Tuning a minibinder against a Radiobacillus DinB family protein

A valine, set among glutamates, a leucine and a proline, offered a small greasy foothold on the target, a DinB family protein from Radiobacillus. Beside this helical patch ran a loop with backbone groups available for hydrogen bonding. All the structures and binding effects here were computed, so any of them may be mistaken.

Target sequence: MISSLEIYKKQRMYSWNKEGWFVPLSLSLEGLGATDAAWKPPQGGNTIWQMVNHMNYWNERILLGLNGKSYVSNLPNEDTFGDPGHAEDTSGWSDTLKRTHRIANEIEKMLDELTEEELQVLPVYKDLSEWMMHDAYHTGQIVLLRKLQGSWPMKRG

Starting 86-residue binder: SRSAESINAIQQRYLDDFRENSPELPPREQQEAALYIRQAVRRAPSEELQRQLSEALRELLASGADFSGLSDEQYQEVLRAARAGQ

A model of the two together, with the target as the first chain:
């Protein structure tokens, strides 16, 4: 029987850096610069930079929970998106992406170190199945925005 | 394996945080805490931690917390866990 931990490790892999049925988050951001990350959709809505801020926020809360710490949000959801970014702020975008990679690596490390028994007794355990869908949801939005702005590789479709 | 020690540390940390904060928690968070603690009582690796977890549930029940968001089965599990070690 496949354990919850084994399922979650696979879901993180396909959500973060391995393409299966859909493009993972790391690949959806590949080759994206600050200008396109800060691009404002004409009809309104969040920039890609804001979507990445939002995922970094929630993934860091989950990482706290995996470490046995309080993970309850102290921000309203709308505040988790942060600033839309700036087209010329290449260092800010680079720092945002470094945070994304660091959090993903630390989550992978925690899931590799935890036993199924430890995972099941963490307070965050009740939230993990829903959380696993969150990155894939926003990755789909990122790919769509890149298609709309012209920054998505044509050969990928 | 170190699983029993790790579980004890996780549950003890949760219990300490709960006792520090519980009077100020909104009803939904009190209900979530009750649901966690009743499972933690069953999984507690030591009798002392089990007794402390049960005591925390009894204190929450005595405080008049609102449990109307729980199913009947969940509420009965909370009551049973609160009586453990009495």
């Amino acid at each position: 029987m496949i354990s919850s931990l084994e399922i979650y490790k696979k879901q993180r892999m396909y959500s973060w850096n391995k393409e299966g049925w859909f493009v993972p988050l790391s690949l959806s951001l590949e080759g994206l610069g600050a200008t396109d990350a800060a691009w404002k959709p004409p009809q309104g809505g969040n920039t890609i930079w804001q979507m990445v801020n939002h995922m970094n926020y929630w993934n860091e809360r989950i990482l706290l929970g995996l470490n046995g710490k309080s993970y309850v949000s102290n921000l309203p959801n709308e505040d988790t998106f942060g600033d839309p970014g700036h087209a010329e702020d290449t260092s800010g975008w680079s720092d945002t992406l470094k945070r994304t990679h660091r959090i993903a690596n630390e989550i992978e490390k925690m899931l590799d170190e935890l036993t199924e028994e430890e995972l099941q007794v963490l307070p965050v355990y009740k939230d993990l199945s829903e959380w696993m869908m969150h990155d894939a949801y926003h990755t789909g939005q990122i790919v769509l925005l890149r298609k709309l702005q012209g920054s998505w590789p044509m050969k990928r479709g | 394996s170190r699983s029993a020690e790790s579980i004890n540390a996780i549950q003890q940390r949760y219990l300490d945080d709960f006792r520090e904060n519980s009077p100020e928690l909104p009803p939904r968070e009190q209900q979530e805490a009750a649901l966690y603690i009743r499972q933690a009582v069953r999984r507690a690796p030591s009798e002392e931690l089990q007794r402390q977890l049960s005591e925390a549930l009894r204190e929450l029940l005595a405080s008049g917390a609102d449990f109307s968001g729980l199913s009947d089965e969940q509420y009965q599990e909370v009551l049973r866990a609160a009586r453990a070690g009495q």

Initially, the binder's first helix laid Ile7 and Ile10 against the target's Val121, and Tyr14 against Pro123. Its Ser6 hydrogen-bonded to the target's Glu118, while its Arg13, Tyr36 and Arg43 bonded to the backbone of Gly68, Val121 and Gln120, respectively. Each trial mutated the best design so far, the incumbent. Throughout, residues numbered below 50 are the binder's and higher ones the target's.

Trial 1 put leucine in place of Ile10 and serine in place of Pro26, and ranked about level with the incumbent, which stayed. Ile10 had touched Val121 and Leu122, while Pro26, in a loop, had no lasting partner. The variant could not be placed reliably, leaving its contacts unknown.

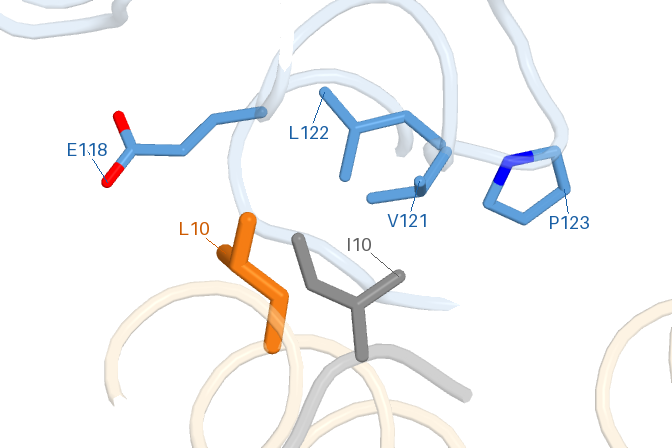
Leucine in place of Ile10 near Val121 and Leu122, with the old side chain gray, the new one orange and target residues blue. Dashes in these pictures mark polar contacts in a single prediction; some don't hold up in repeat predictions, and the text doesn't count them.

Trial 2, with methionine in place of Arg2, leucine in place of Arg13 and phenylalanine in place of Tyr14, ranked lower. Its position on the target was uncertain. Leucine lacks the side-chain donors to repeat Arg13's bond to Gly68, a possible cost that could not be separated from the other mutations.

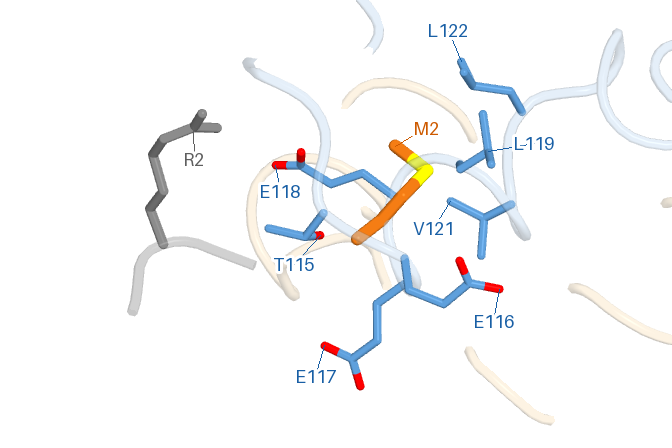
Methionine in place of Arg2, overlaid on the earlier pose near Glu117 and Glu118.

In trial 3, methionine in place of Gln11 was predicted to strengthen binding greatly and became the incumbent. The glutamine, on the first helix, had made no consistent contact, whereas methionine settled against Val121. A flexible, nonpolar chain probably helped cover the valine.

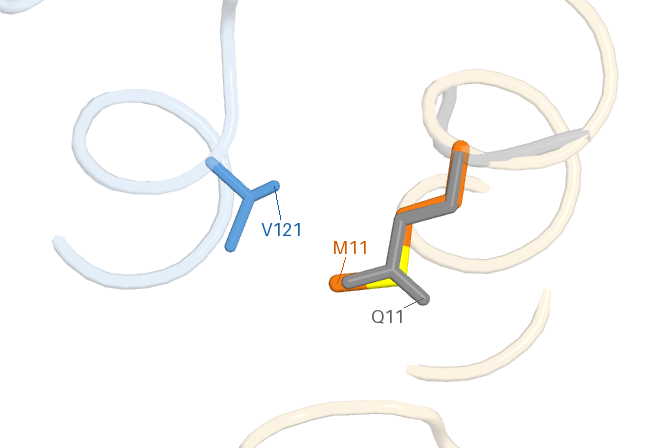
Methionine in place of Gln11, beside Val121.

Trial 4 combined leucine in place of Ile10, phenylalanine in place of Met11 and alanine in place of Arg13, and was strongly disfavored by the calculation. No dependable pose emerged. A rigid ring may have suited Val121 poorly, and alanine could not supply Arg13's bond, by then to the Asn67 backbone.

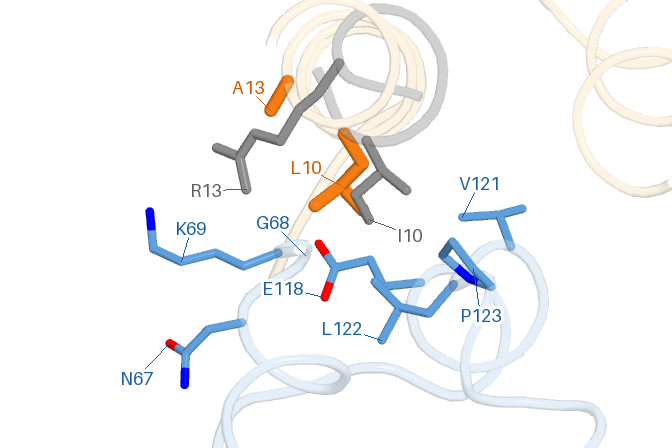
Leucine in place of Ile10 and alanine in place of Arg13, near Asn67, Gly68 and Leu122.

Leucine in place of Ile10, alone in trial 5, was predicted to weaken binding. The side chain kept Leu122 but traded Val121 for Glu118, and Arg43 lost its bond to Gln120. Tyr14 and Asp17 gained bonds to the target loop, apparently too little compensation.

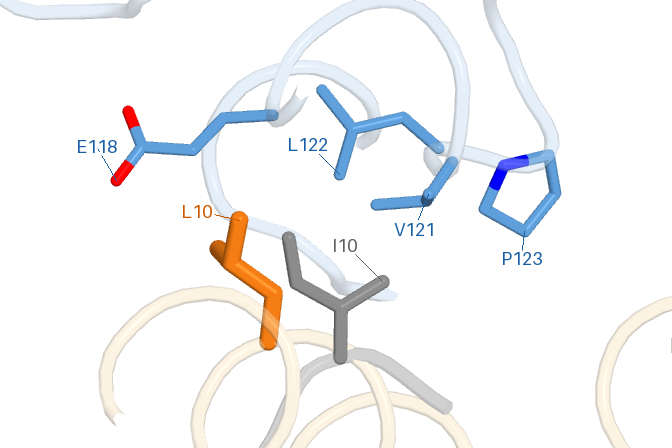
Leucine in place of Ile10, among Glu118, Val121 and Leu122.

Trial 6 introduced alanine in place of Ser3, lysine in place of Ile10 and glutamine in place of Glu32, and ranked far lower. Ser3 and Glu32 had only grazed the target. A charge against Val121 and Leu122 was the likeliest problem, though no credible pose was available to check.

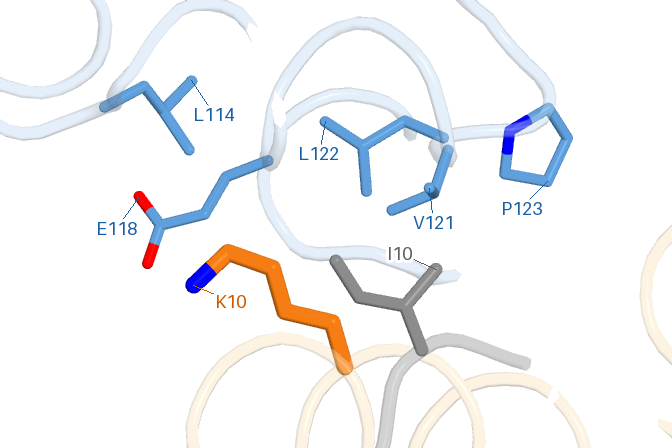
Lysine in place of Ile10, near Glu118, Val121 and Leu122.

Glutamine in place of Asn8 together with leucine in place of Ile10, trial 7, was disfavored by the calculation. Neither amide at position 8 engaged the target. The pattern resembled trial 5, with leucine moving toward Glu118 and Arg43 letting go.

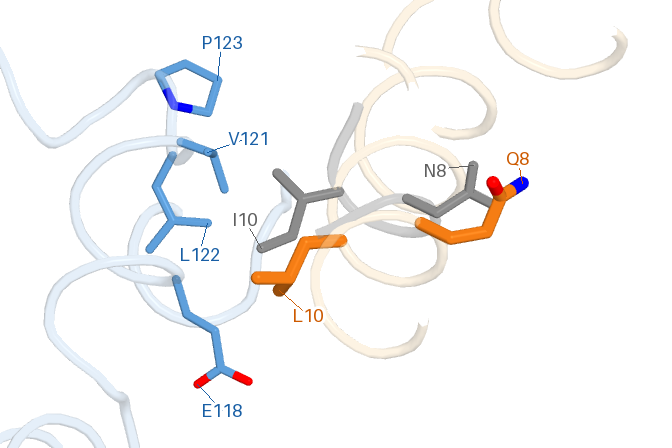
Leucine in place of Ile10 and glutamine in place of Asn8, with Glu118, Val121 and Leu122.

Trial 8 brought leucine in place of Ile10, serine in place of Asp17 and serine in place of Pro26. It ranked far higher, and all three mutations were carried forward. The binder shifted, giving up Arg43's hold on Gln120 and Val121. Where Asp17 had lacked a steady partner, Ser17 nestled against Lys69 and Ser70 and bonded to the Ser70 backbone. Asn21 also bonded there, Tyr14 made a backbone-to-backbone bond with Gly68, and Ser26 brushed Asn74. A small, neutral serine plausibly let the helix approach the loop, making leucine acceptable, but neither serine was tested alone.

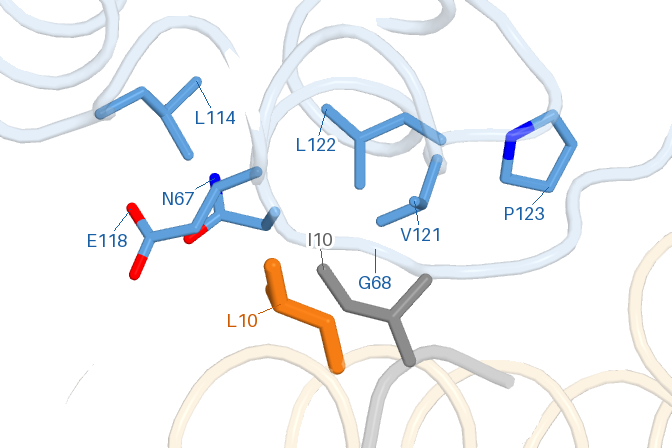
Leucine in place of Ile10, with Gly68, Glu118, Val121 and Leu122.

With isoleucine in place of Arg13, isoleucine in place of Leu25 and valine in place of Tyr36, trial 9 was predicted to weaken binding sharply. The complex was too uncertain to read. Neither nonpolar replacement could reproduce the bonds from Arg13 to Asn67 or Tyr36 to Val121; Leu25 had been peripheral.

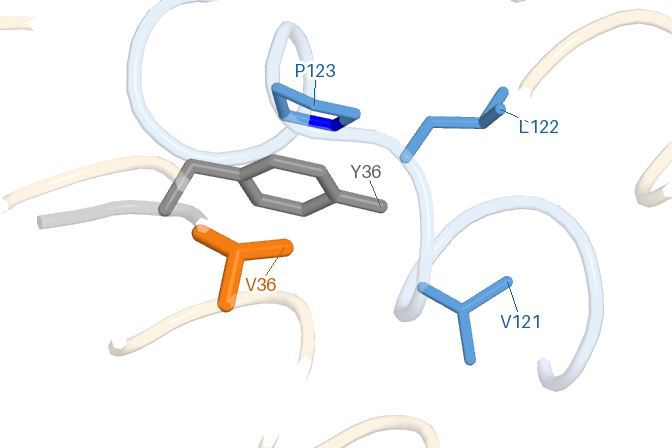
Valine in place of Tyr36, near Val121 and Pro123.

Alanine in place of Arg38 and proline in place of Glu47 left the ranking essentially unchanged in trial 10, and were not kept. These positions, on the second and third helices, had no regular target contact before or after.

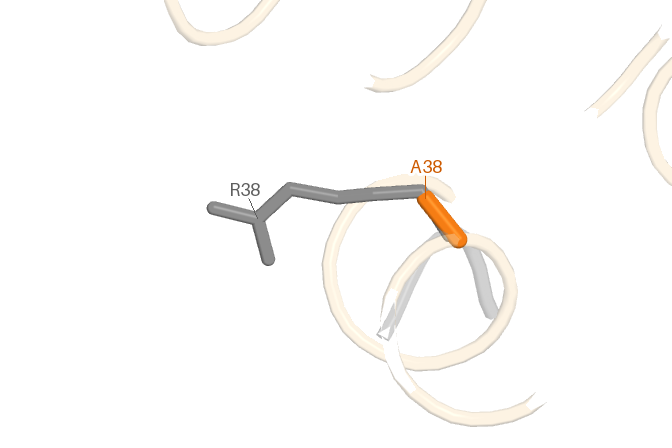
Alanine in place of Arg38, with no target residue close enough to draw.

Trial 11, arginine in place of Glu24 and leucine in place of Gln30, was favored by the calculation and became the incumbent. Arg24, ending the first helix, kept the glutamate's contact with Val72 and backbone bond to Asn74, while position 30 stayed off the target. Nearby, Leu25 gained packing on Val72, and Ser26 and Glu29 engaged Asn74. The benefit seemed indirect and could not be assigned to either mutation.

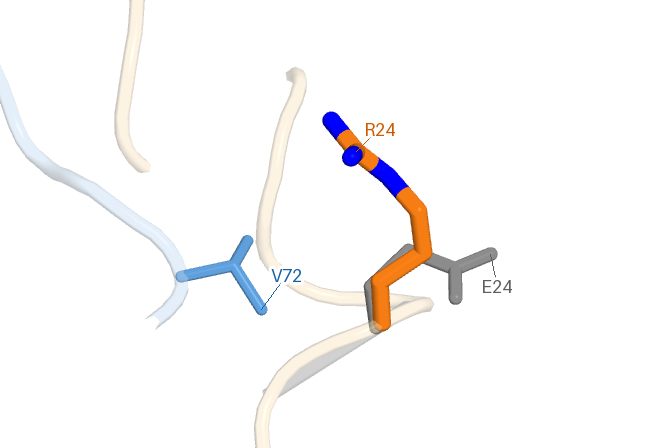
Arginine in place of Glu24, beside Val72.

In trial 12, glutamine in place of Glu29, methionine in place of Tyr36 and tyrosine in place of Arg43 ranked far lower. No trustworthy pose was found. Arg43 had become marginal, so suspicion fell on disturbing Glu29's bonds to Ser73 and Asn74, or removing Tyr36's ring and hydroxyl.

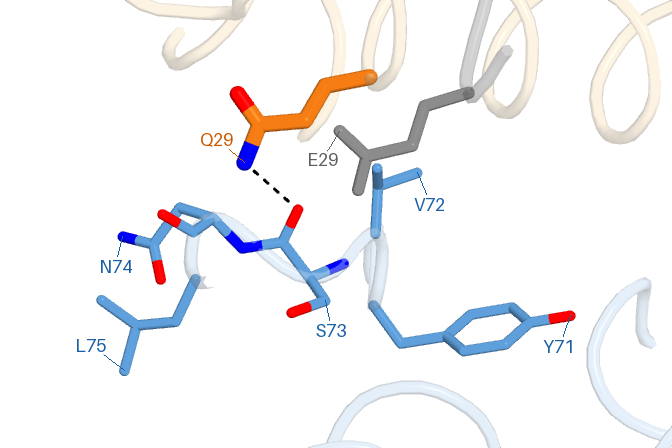
Glutamine in place of Glu29, near Ser73 and Asn74.

Trial 13 placed glutamate in place of Met11, which was predicted to weaken binding greatly. Contact with Val121 vanished, and Asn21 lost Ser70 and Val72. Like the original glutamine, a polar side chain seemed a poor partner for the valine.

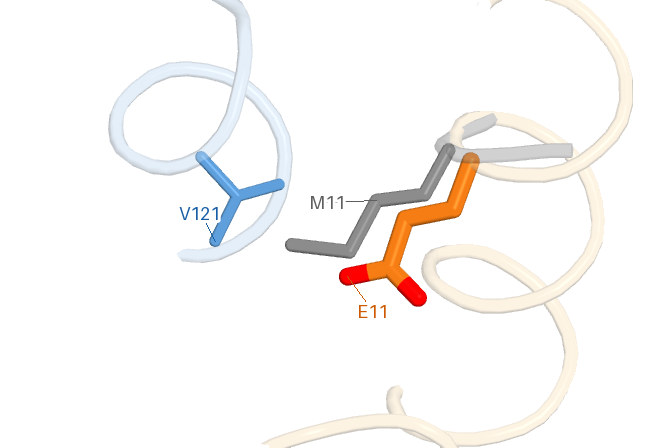
Glutamate in place of Met11, near Val121.

The calculation strongly disfavored threonine in place of Glu29 in trial 14. Threonine rested on Val72 but lost the bonds to Ser73 and Asn74, and Asn21 again came off the loop. It was probably too short to bridge from the second helix as the carboxylate had.

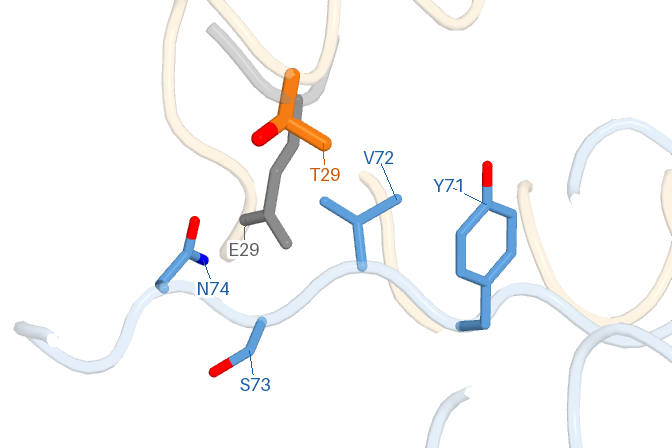
Threonine in place of Glu29, with Val72, Ser73 and Asn74.

Leucine in place of Tyr36, trial 15, ranked far lower and could not be positioned with confidence. Tyrosine had both packed against Pro123 and bonded to the Val121 backbone, so hydrophobicity alone appeared insufficient.

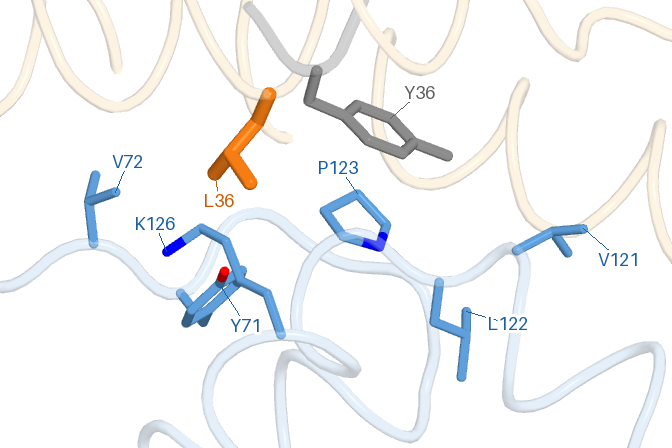
Leucine in place of Tyr36, near Val121 and Pro123.

Trial 16 paired alanine in place of Arg13 with arginine in place of Tyr36, and was heavily disfavored, with no convincing pose. Alanine removed the reach to Asn67 and Lys69. Arginine can donate hydrogen bonds but was presumably a poor substitute for a ring against Pro123.

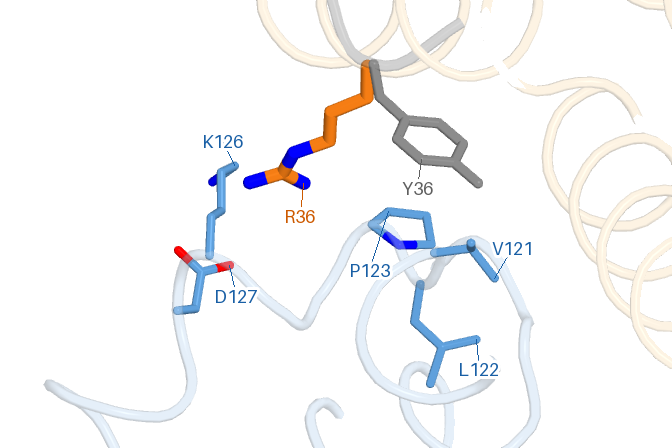
Arginine in place of Tyr36, overlaid on the earlier pose near Val121, Pro123 and Lys126.

The best design came from trial 11. It carried Leu10, Met11, Ser17, Arg24, Ser26 and Leu30, had a confidently modelled interface and ranked far above the start.

Final binder: SRSAESINALMQRYLDSFRENSPRLSPRELQEAALYIRQAVRRAPSEELQRQLSEALRELLASGADFSGLSDEQYQEVLRAARAGQ

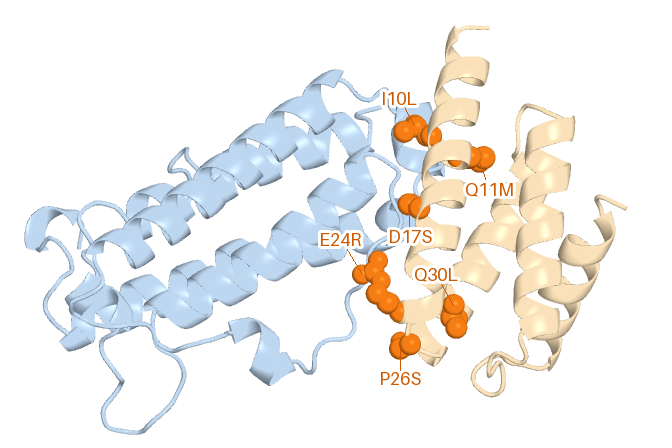
The whole final complex, with the target pale blue, the binder pale orange and side chains that differ from the start as orange spheres.

The predictions favored a binder that covered the hydrophobic patch while hydrogen-bonding along the loop. Around the target's Val121, Leu122 and Pro123, that meant nonpolar side chains at binder positions 7, 10 and 11, especially methionine at 11, with tyrosine at 14 and 36. Leucine at 10 was favored only in company with serine at 17 and 26. Along the target's Asn67 to Asn74, the preferred design used small Ser17, the amide of Asn21 and the long carboxylate of Glu29, plus Arg13, which was never mutated alone. The clearest things to avoid were a polar or acidic residue at 11, shortening Glu29 and giving up the tyrosine at 36.